# Designing a minibinder for an archaeal MoaD/ThiS family protein

The target is a MoaD/ThiS family protein from Archaea.

Target sequence: MPKIRVKLFANLREFTGTKELDVDSGTVRDVLQKLCRKFPGFEKMIFDGEKIKPYINVFLNGMNVLDNGGLETMLHTDDEIAIFPPVSGG

Starting binder: SKEEARIIAELFEKLMSLFAEFAEKHGSTTPENMFQSMVGNSGDFLSAAQAMIEYLEDKLEEQ

Modelled complex:
């Protein structure tokens, strides 16, 4: 499994108690699912049912994933995922 | 309010300075593109600016 660096920002840092961690995962979706298992309640911050909440931003190496391949985007070792929570999407 | 405007202006000045520093060190506008994507998604400049400052400070501290 590729080793992925995950960075968390804003209230995701406060919720999880960490600003970054490494995750072994092959896709963006699997990263998010592993975060949900590691941090109970994380899914409520990120997902609305099966979809990512409006105004969540997930960047893979600086590129917004939702504009460039979606959650099934494949990952490689040392890829970086940066996750930003909704910022007033209301 | 006048106080809110001052706080927003200081935040934006800091963000612009960090963008310039990142561009100088890395030759990249990737953070500016990320910021535009965040703002385009939510329309909330203040929250996007705060998040991007946090991102840029982390990136610029990496060795």
């Amino acid at each position: 499994m590729p080793k992925i660096r995950v960075k968390l920002f804003a209230n995701l840092r406060e919720f999880t108690g960490t600003k970054e961690l490494d995750v072994d995962s092959g896709t963006v979706r699997d990263v998010l699912q592993k975060l949900c298992r590691k941090f109970p309640g994380f899914e409520k911050m990120i997902f609305d049912g099966e979809k990512i909440k409006p105004y969540i931003n997930v960047f893979l190496n600086g590129m917004n994933v939702l504009d460039n391949g979606g959650l099934e985007t494949m990952l490689h070792t040392d890829d970086e995922i940066a996750i930003f929570p909704p910022v007033s999407g209301g | 309010s006048k106080e809110e405007a001052r706080i927003i202006a200081e935040l934006f000045e800091k963000l612009m300075s960090l963008f310039a520093e990142f561009a100088e060190k890395h030759g990249s506008t990737t953070p500016e593109n990320m910021f535009q994507s965040m703002v385009g998604n939510s329309g909330d400049f203040l929250s996007a600016a705060q998040a991007m400052i946090e991102y840029l400070e982390d990136k610029l501290e990496e060795q």

All structures here are computed models, so every effect on binding is a prediction, not a measurement.

## Design 1: M34F

M34F is expected to reduce affinity sharply. In the starting design, our template, Met34 on helix 2 lies against the target's Phe59, Gly62 and Phe84. The mutant cannot be placed reliably on the target, perhaps because a rigid ring fits poorly where flexible methionine can bend.

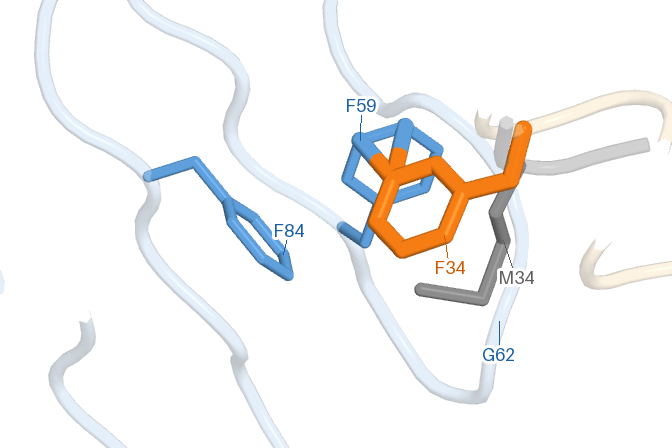
M34F near Phe59, Gly62 and Phe84, with the old side chain gray, the new one orange and target residues blue. In every panel, a dashed line is a polar contact in that particular model; the description keeps to bonds found in a majority of the models.

## Design 2: E54Q

Predicted affinity holds steady with E54Q. On helix 3, Glu54 touches the target's Phe9 and Arg13, hydrogen-bonds to the Ala10 backbone and forms a salt bridge with Arg13. Glutamine keeps everything but the salt bridge, suggesting that this charge is dispensable. Binder Asn41 also loses its hydrogen bond to the target's Ile56 backbone.

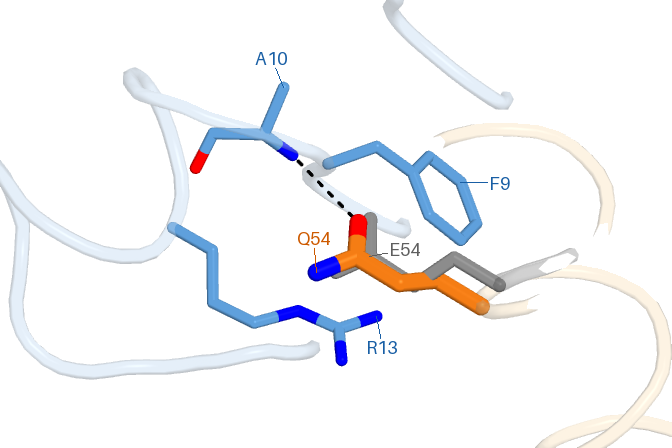
E54Q with target residues Phe9, Ala10 and Arg13.

## Design 3: D44I and E54Y

With D44I and E54Y, predicted affinity falls steeply. The template's loop residue Asp44 rests against target Val87, while Glu54 sits by Phe9 and Arg13. The mutant has no dependable binding arrangement. Tyrosine may crowd the site, or isoleucine may strain the loop.

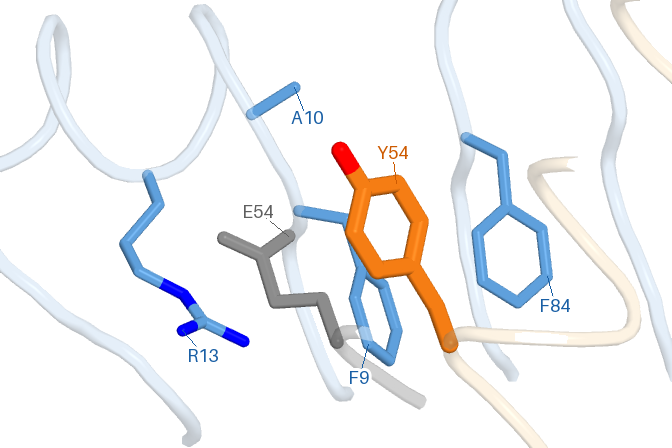
E54Y beside the target's Phe9, Ala10, Arg13 and Phe84.

## Design 4: M38K

M38K is expected to reduce affinity greatly. Met38, a helical turn beyond Met34, nestles against the target's Asn57, Phe59 and Phe84. Lysine is similarly long but charged, and burying a charge among aromatic rings is costly. That may be why no convincing complex emerges.

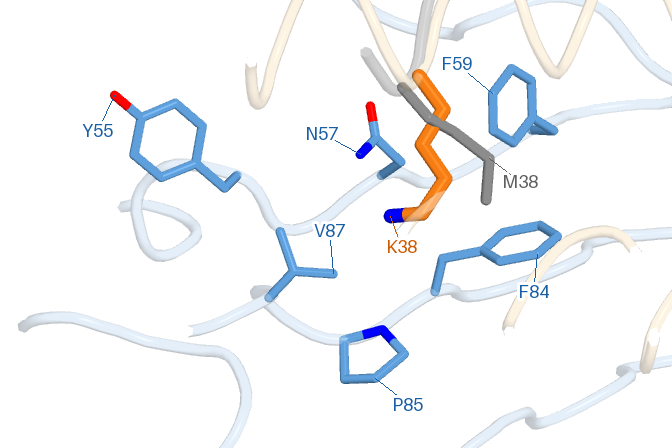
M38K among target residues including Asn57, Phe59 and Phe84.

## Design 5: D44S

D44S leaves predicted affinity about the same. Serine gives up the loop's contact with target Val87, and binder Asn41 slips away from target Tyr55. Neither contact appears to contribute much.

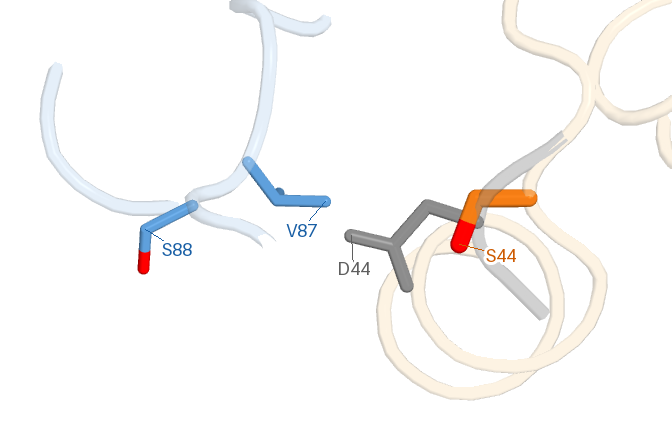
D44S next to the target's Val87 and Ser88.

## Design 6: S37P and D58E

Combining S37P with D58E makes predicted affinity fall sharply. In the template, Ser37 touches target Phe59 and hydrogen-bonds to Asn64, while Asp58 on helix 3 pairs with Arg13. The mutant's position on the target is uncertain. Proline could disrupt helix 2 and cannot donate serine's hydrogen bond, though the longer acid may also contribute.

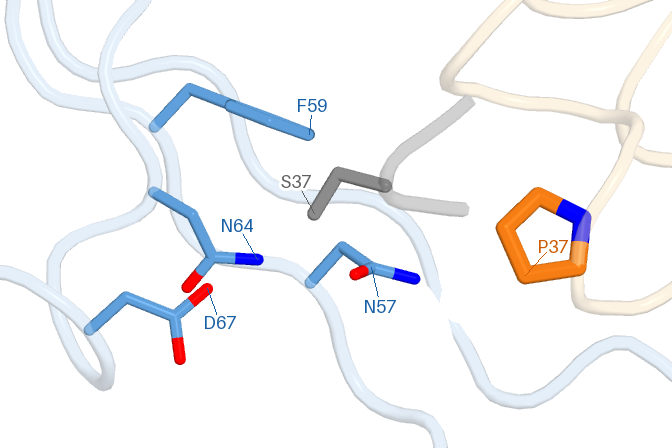
S37P, overlaid on the template's pose, near target Phe59 and Asn64.

## Design 7: M38S and S47V

M38S and S47V together are expected to reduce affinity. Ser38 only grazes the target's Asn57, Phe59 and Phe84, which methionine covered. On helix 3, Val47 trades serine's contact with target Val87 for a faint brush with Pro85 and Pro86. Binder Asn41 and Met52 settle against Asn57 and Phe84, respectively, but apparently cannot make up for the lost packing.

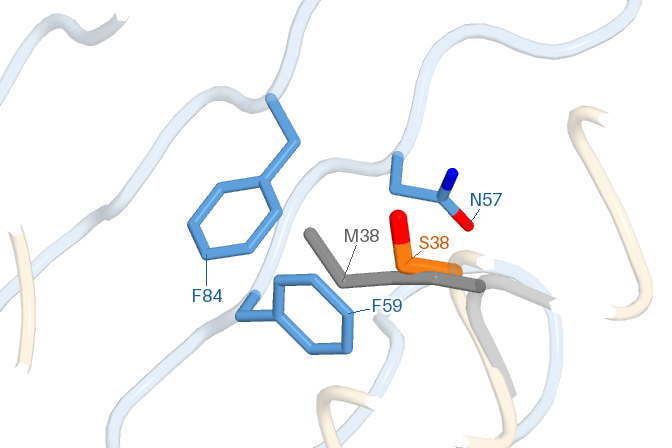
M38S facing the target's Asn57, Phe59 and Phe84.

## Design 8: E54R and D58K

Predicted affinity falls a long way with E54R and D58K. Both original acids form salt bridges with target Arg13, and both replacements are positive. Repulsion from that arginine plausibly explains why the modeled binder finds no reliable placement.

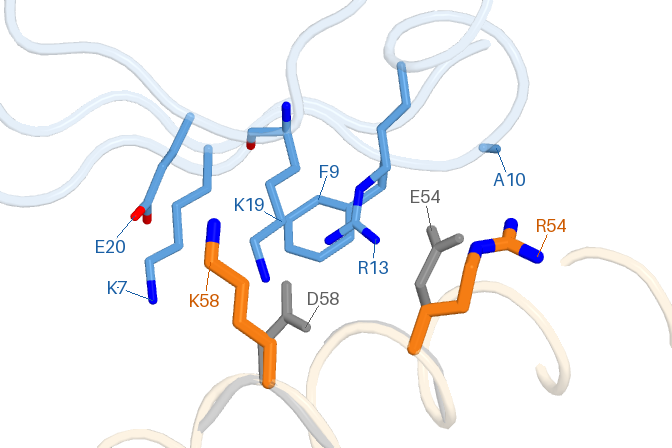
E54R and D58K, overlaid on the template's pose, near target Lys7, Arg13 and Lys19.

## Design 9: E54V

E54V is expected to leave affinity essentially unchanged. Valine still touches target Phe9 but loses glutamate's interactions with Ala10 and Arg13, while binder Tyr55 gains a hydrogen bond to target Glu80. As with glutamine, removing the charge is tolerated, possibly because Asp58 still pairs with Arg13.

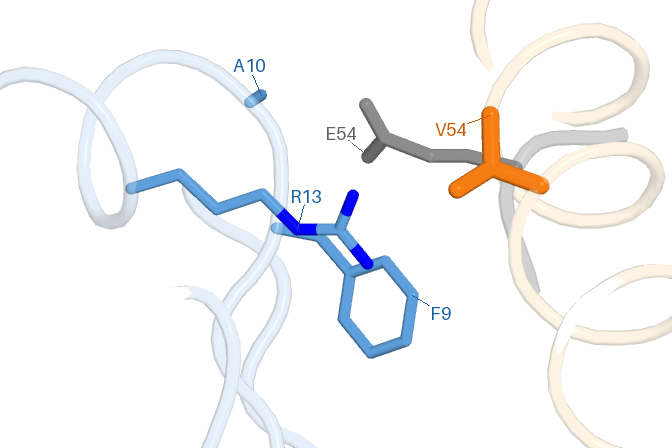
E54V alongside the target's Phe9, Ala10 and Arg13.

## Design 10: N41W and S47W

The pair N41W and S47W is expected to reduce affinity. Asn41, on helix 2, touches target Tyr55 and hydrogen-bonds to Asn57 and the Ile56 backbone. Trp41 instead reaches Leu66 and Asp67, hydrogen-bonding to the latter. Trp47 extends its position's contact from Val87 to Phe84 and Pro85. The added bulk may fit awkwardly, or fail to repay the loss of asparagine's bonds.

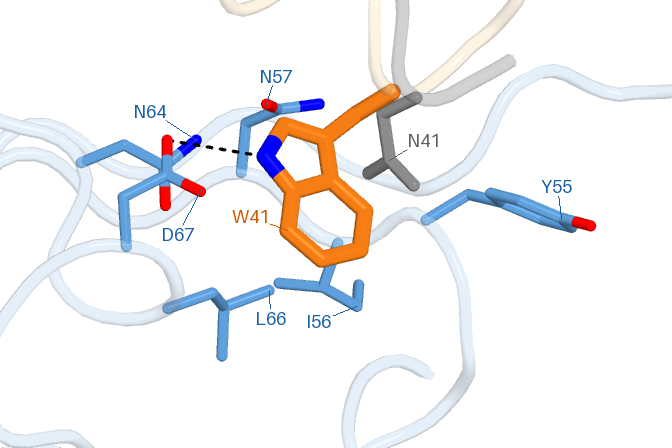
N41W with target residues including Ile56, Asn57, Leu66 and Asp67.

## Design 11: D58W

Predicted affinity falls with D58W. Tryptophan abandons the salt bridge to target Arg13 and spreads over Lys7, Phe9, Lys19 and Glu20. Binder Glu54 also loses its Ala10 hydrogen bond and its close fit against Arg13. Binder Tyr55 and Glu62 gain polar links to target Glu80 and Arg5, respectively, but this largely charged patch seems to suit a small acid better than a big ring.

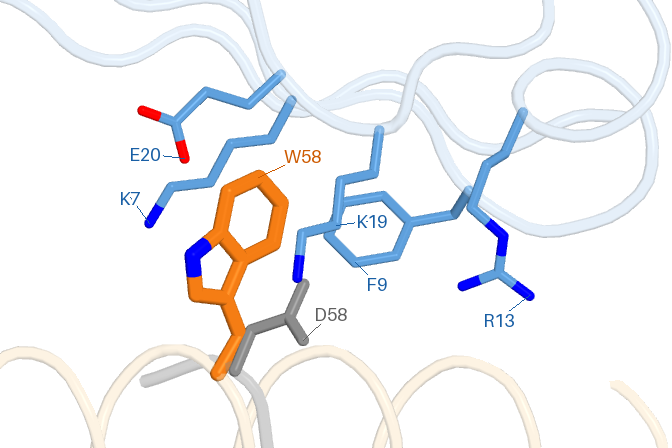
D58W amid the target's Lys7, Phe9, Arg13, Lys19 and Glu20.

## Design 12: N41S and E54L

N41S with E54L is expected to reduce affinity. Ser41 keeps the hydrogen bond to target Asn57 but loses Tyr55 and Ile56. Leu54 retains only the contact with target Phe9. Valine did the same without penalty, which casts suspicion on N41S, although neither mutation is tested alone.

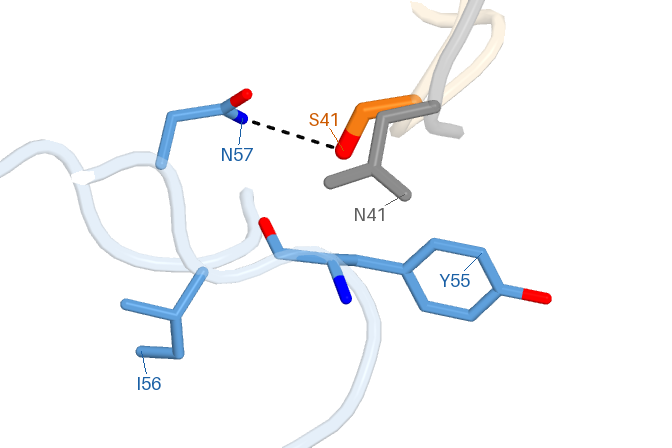
N41S near the target's Tyr55, Ile56 and Asn57.

## Design 13: Y55F and K59Y

When Y55F joins K59Y, predicted affinity falls. On helix 3, Phe55 preserves tyrosine's contacts with the target's Phe9 and Phe84. Tyr59 gives up lysine's salt bridge to target Glu80 and only skims Lys7. Losing that bridge may outweigh the relief of like-charge pairings, between binder Lys59 and target Lys7 and between binder Glu62 and target Glu80.

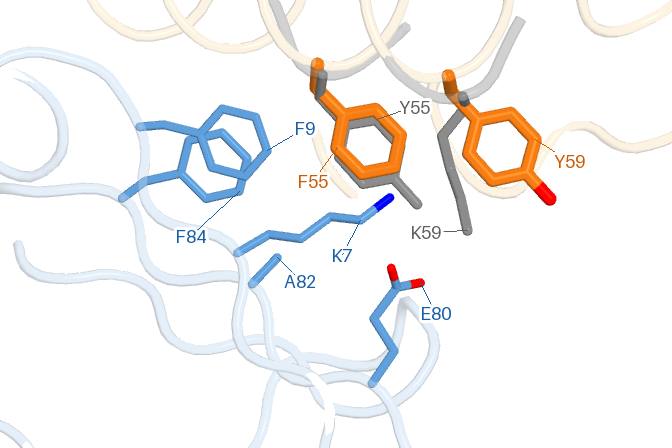
Y55F and K59Y with target residues including Lys7, Phe9, Glu80 and Phe84.

## Design 14: A23L and A51N

A23L and A51N together are expected to enhance affinity greatly. Position 23, on helix 1, makes no lasting contact with the target as either residue. On helix 3, Asn51 lies against target Phe84 as alanine did, and binder Asn41 loses its hydrogen bond to Ile56.

These contacts do not explain the gain. Leucine might steady the binder's fold, and asparagine might fit the target more snugly, but their effects cannot be separated. This design becomes the template.

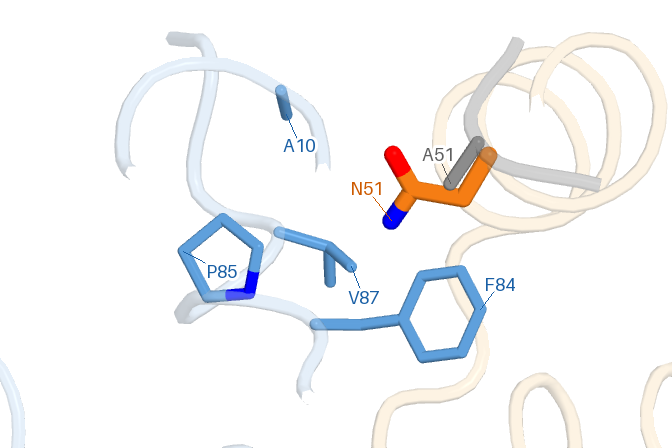
A51N beside the target's Phe84, Pro85 and Val87.

## Design 15: S42T

Predicted affinity rises with S42T. On helix 2, threonine keeps serine's contact with target Tyr55, and its extra methyl group may sit better against the ring. Elsewhere, binder Gln50 gains contact with target Val87, while Asn41 leaves Tyr55. The template now carries A23L, S42T and A51N.

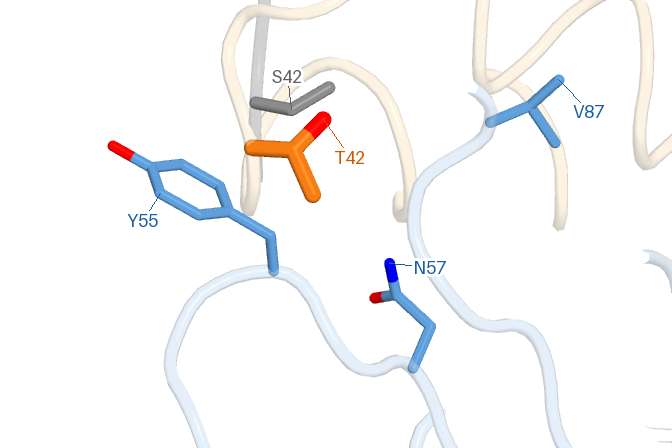
S42T with target residues Tyr55, Asn57 and Val87.

## Design 16: D58E

D58E is expected to reduce affinity. The salt bridge to target Arg13 survives, but other contacts shift. Binder Met38 leaves Asn57, Ser47 loses a hydrogen bond to the Val87 backbone, and Gln50 moves from Val87 to Ser88, while Asn41 regains its bond to Ile56. The longer side chain may nudge the binder out of position, so length seems to matter as well as charge.

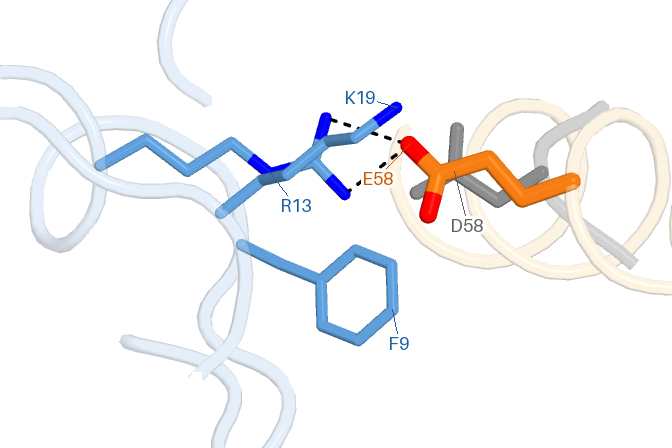
D58E near the target's Phe9, Arg13 and Lys19.

## Design 17: M34L and S37T

M34L plus S37T brings a large fall in predicted affinity. Leu34 still meets target Phe59 and Gly62 but no longer reaches Phe84. Thr37 touches Phe59 and Asn64 without serine's hydrogen bond to Asn64. Both swaps look conservative, yet each introduces branching and loses an interaction, so either could be responsible.

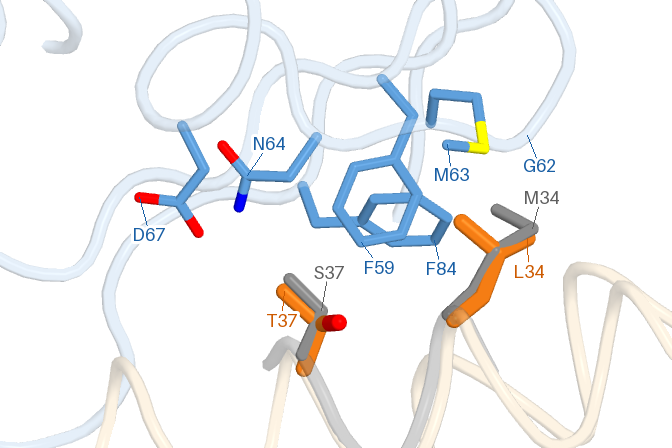
M34L and S37T with target residues including Phe59, Gly62, Asn64 and Phe84.

## Design 18: Y55F

On its own, Y55F makes little difference to predicted affinity. The ring still rests against the target's Phe9 and Phe84, so the hydroxyl appears unnecessary. This points to K59Y as the likelier culprit in design 13, although the template has since changed.

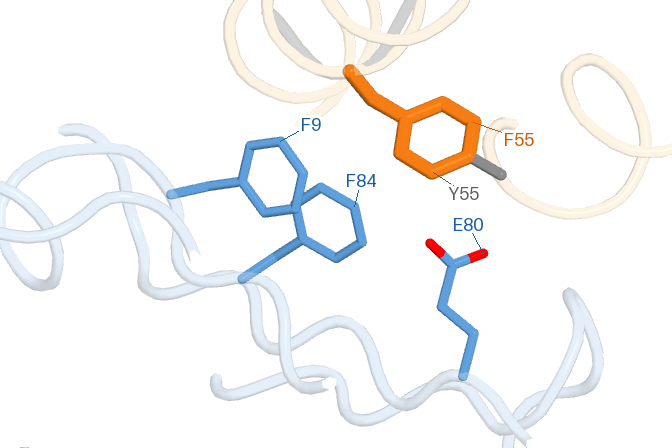
Y55F beside the target's Phe9, Glu80 and Phe84.

## Design 19: T30K

Predicted affinity stays level with T30K. On helix 2, lysine keeps threonine's contact with target Gly62 and adds a hydrogen bond to the Asn61 backbone. That bond may just offset the cost of restraining a flexible side chain. The template keeps Thr30.

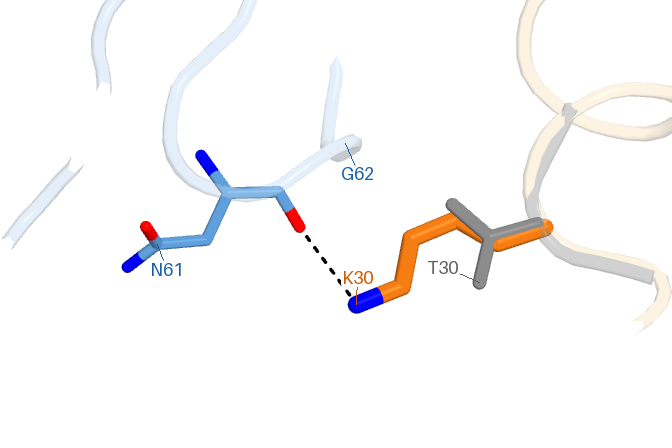
T30K next to the target's Asn61 and Gly62.

## What this target wants from a binder

The best design overall is design 15, which carries A23L, S42T and A51N. Its interface is modeled with confidence, and its predicted affinity is far above that of the starting binder.

Final binder: SKEEARIIAELFEKLMSLFAEFLEKHGSTTPENMFQSMVGNTGDFLSAAQNMIEYLEDKLEEQ

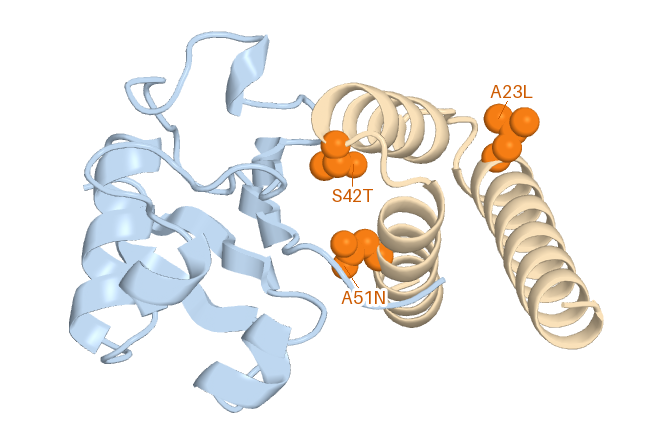
The final complex, with the target pale blue, the binder pale orange and side chains that differ from the start as orange spheres.

The predictions favor flexible, nonpolar side chains over the target's Phe59 and Phe84, supplied by binder Met34 and Met38. Along the same helix, they favor small, polar Ser37 bonding to target Asn64, Asn41 bonding to Asn57, and Thr42 against Tyr55.

On helix 3, either tyrosine or phenylalanine at position 55 suits the target's Phe9 and Phe84. Asn51, favored in combination with Leu23, touches Phe84 and in the final model also hydrogen-bonds to the Pro85 backbone, while binder Ser47 and Gln50 meet Val87. The charged end of the interface favors short, acidic Asp58 opposite target Arg13, and probably Lys59 opposite Glu80. Binder positions 30, 44 and 54 tolerate some substitutions without gaining from them.

The models argue against a ring at binder position 34, a positive charge at 38, a larger residue at 58, and paired positive charges facing target Arg13. Proline or threonine at 37, leucine at 34, serine at 38 and tryptophans at 41 and 47 also look risky, though each appears only alongside another mutation.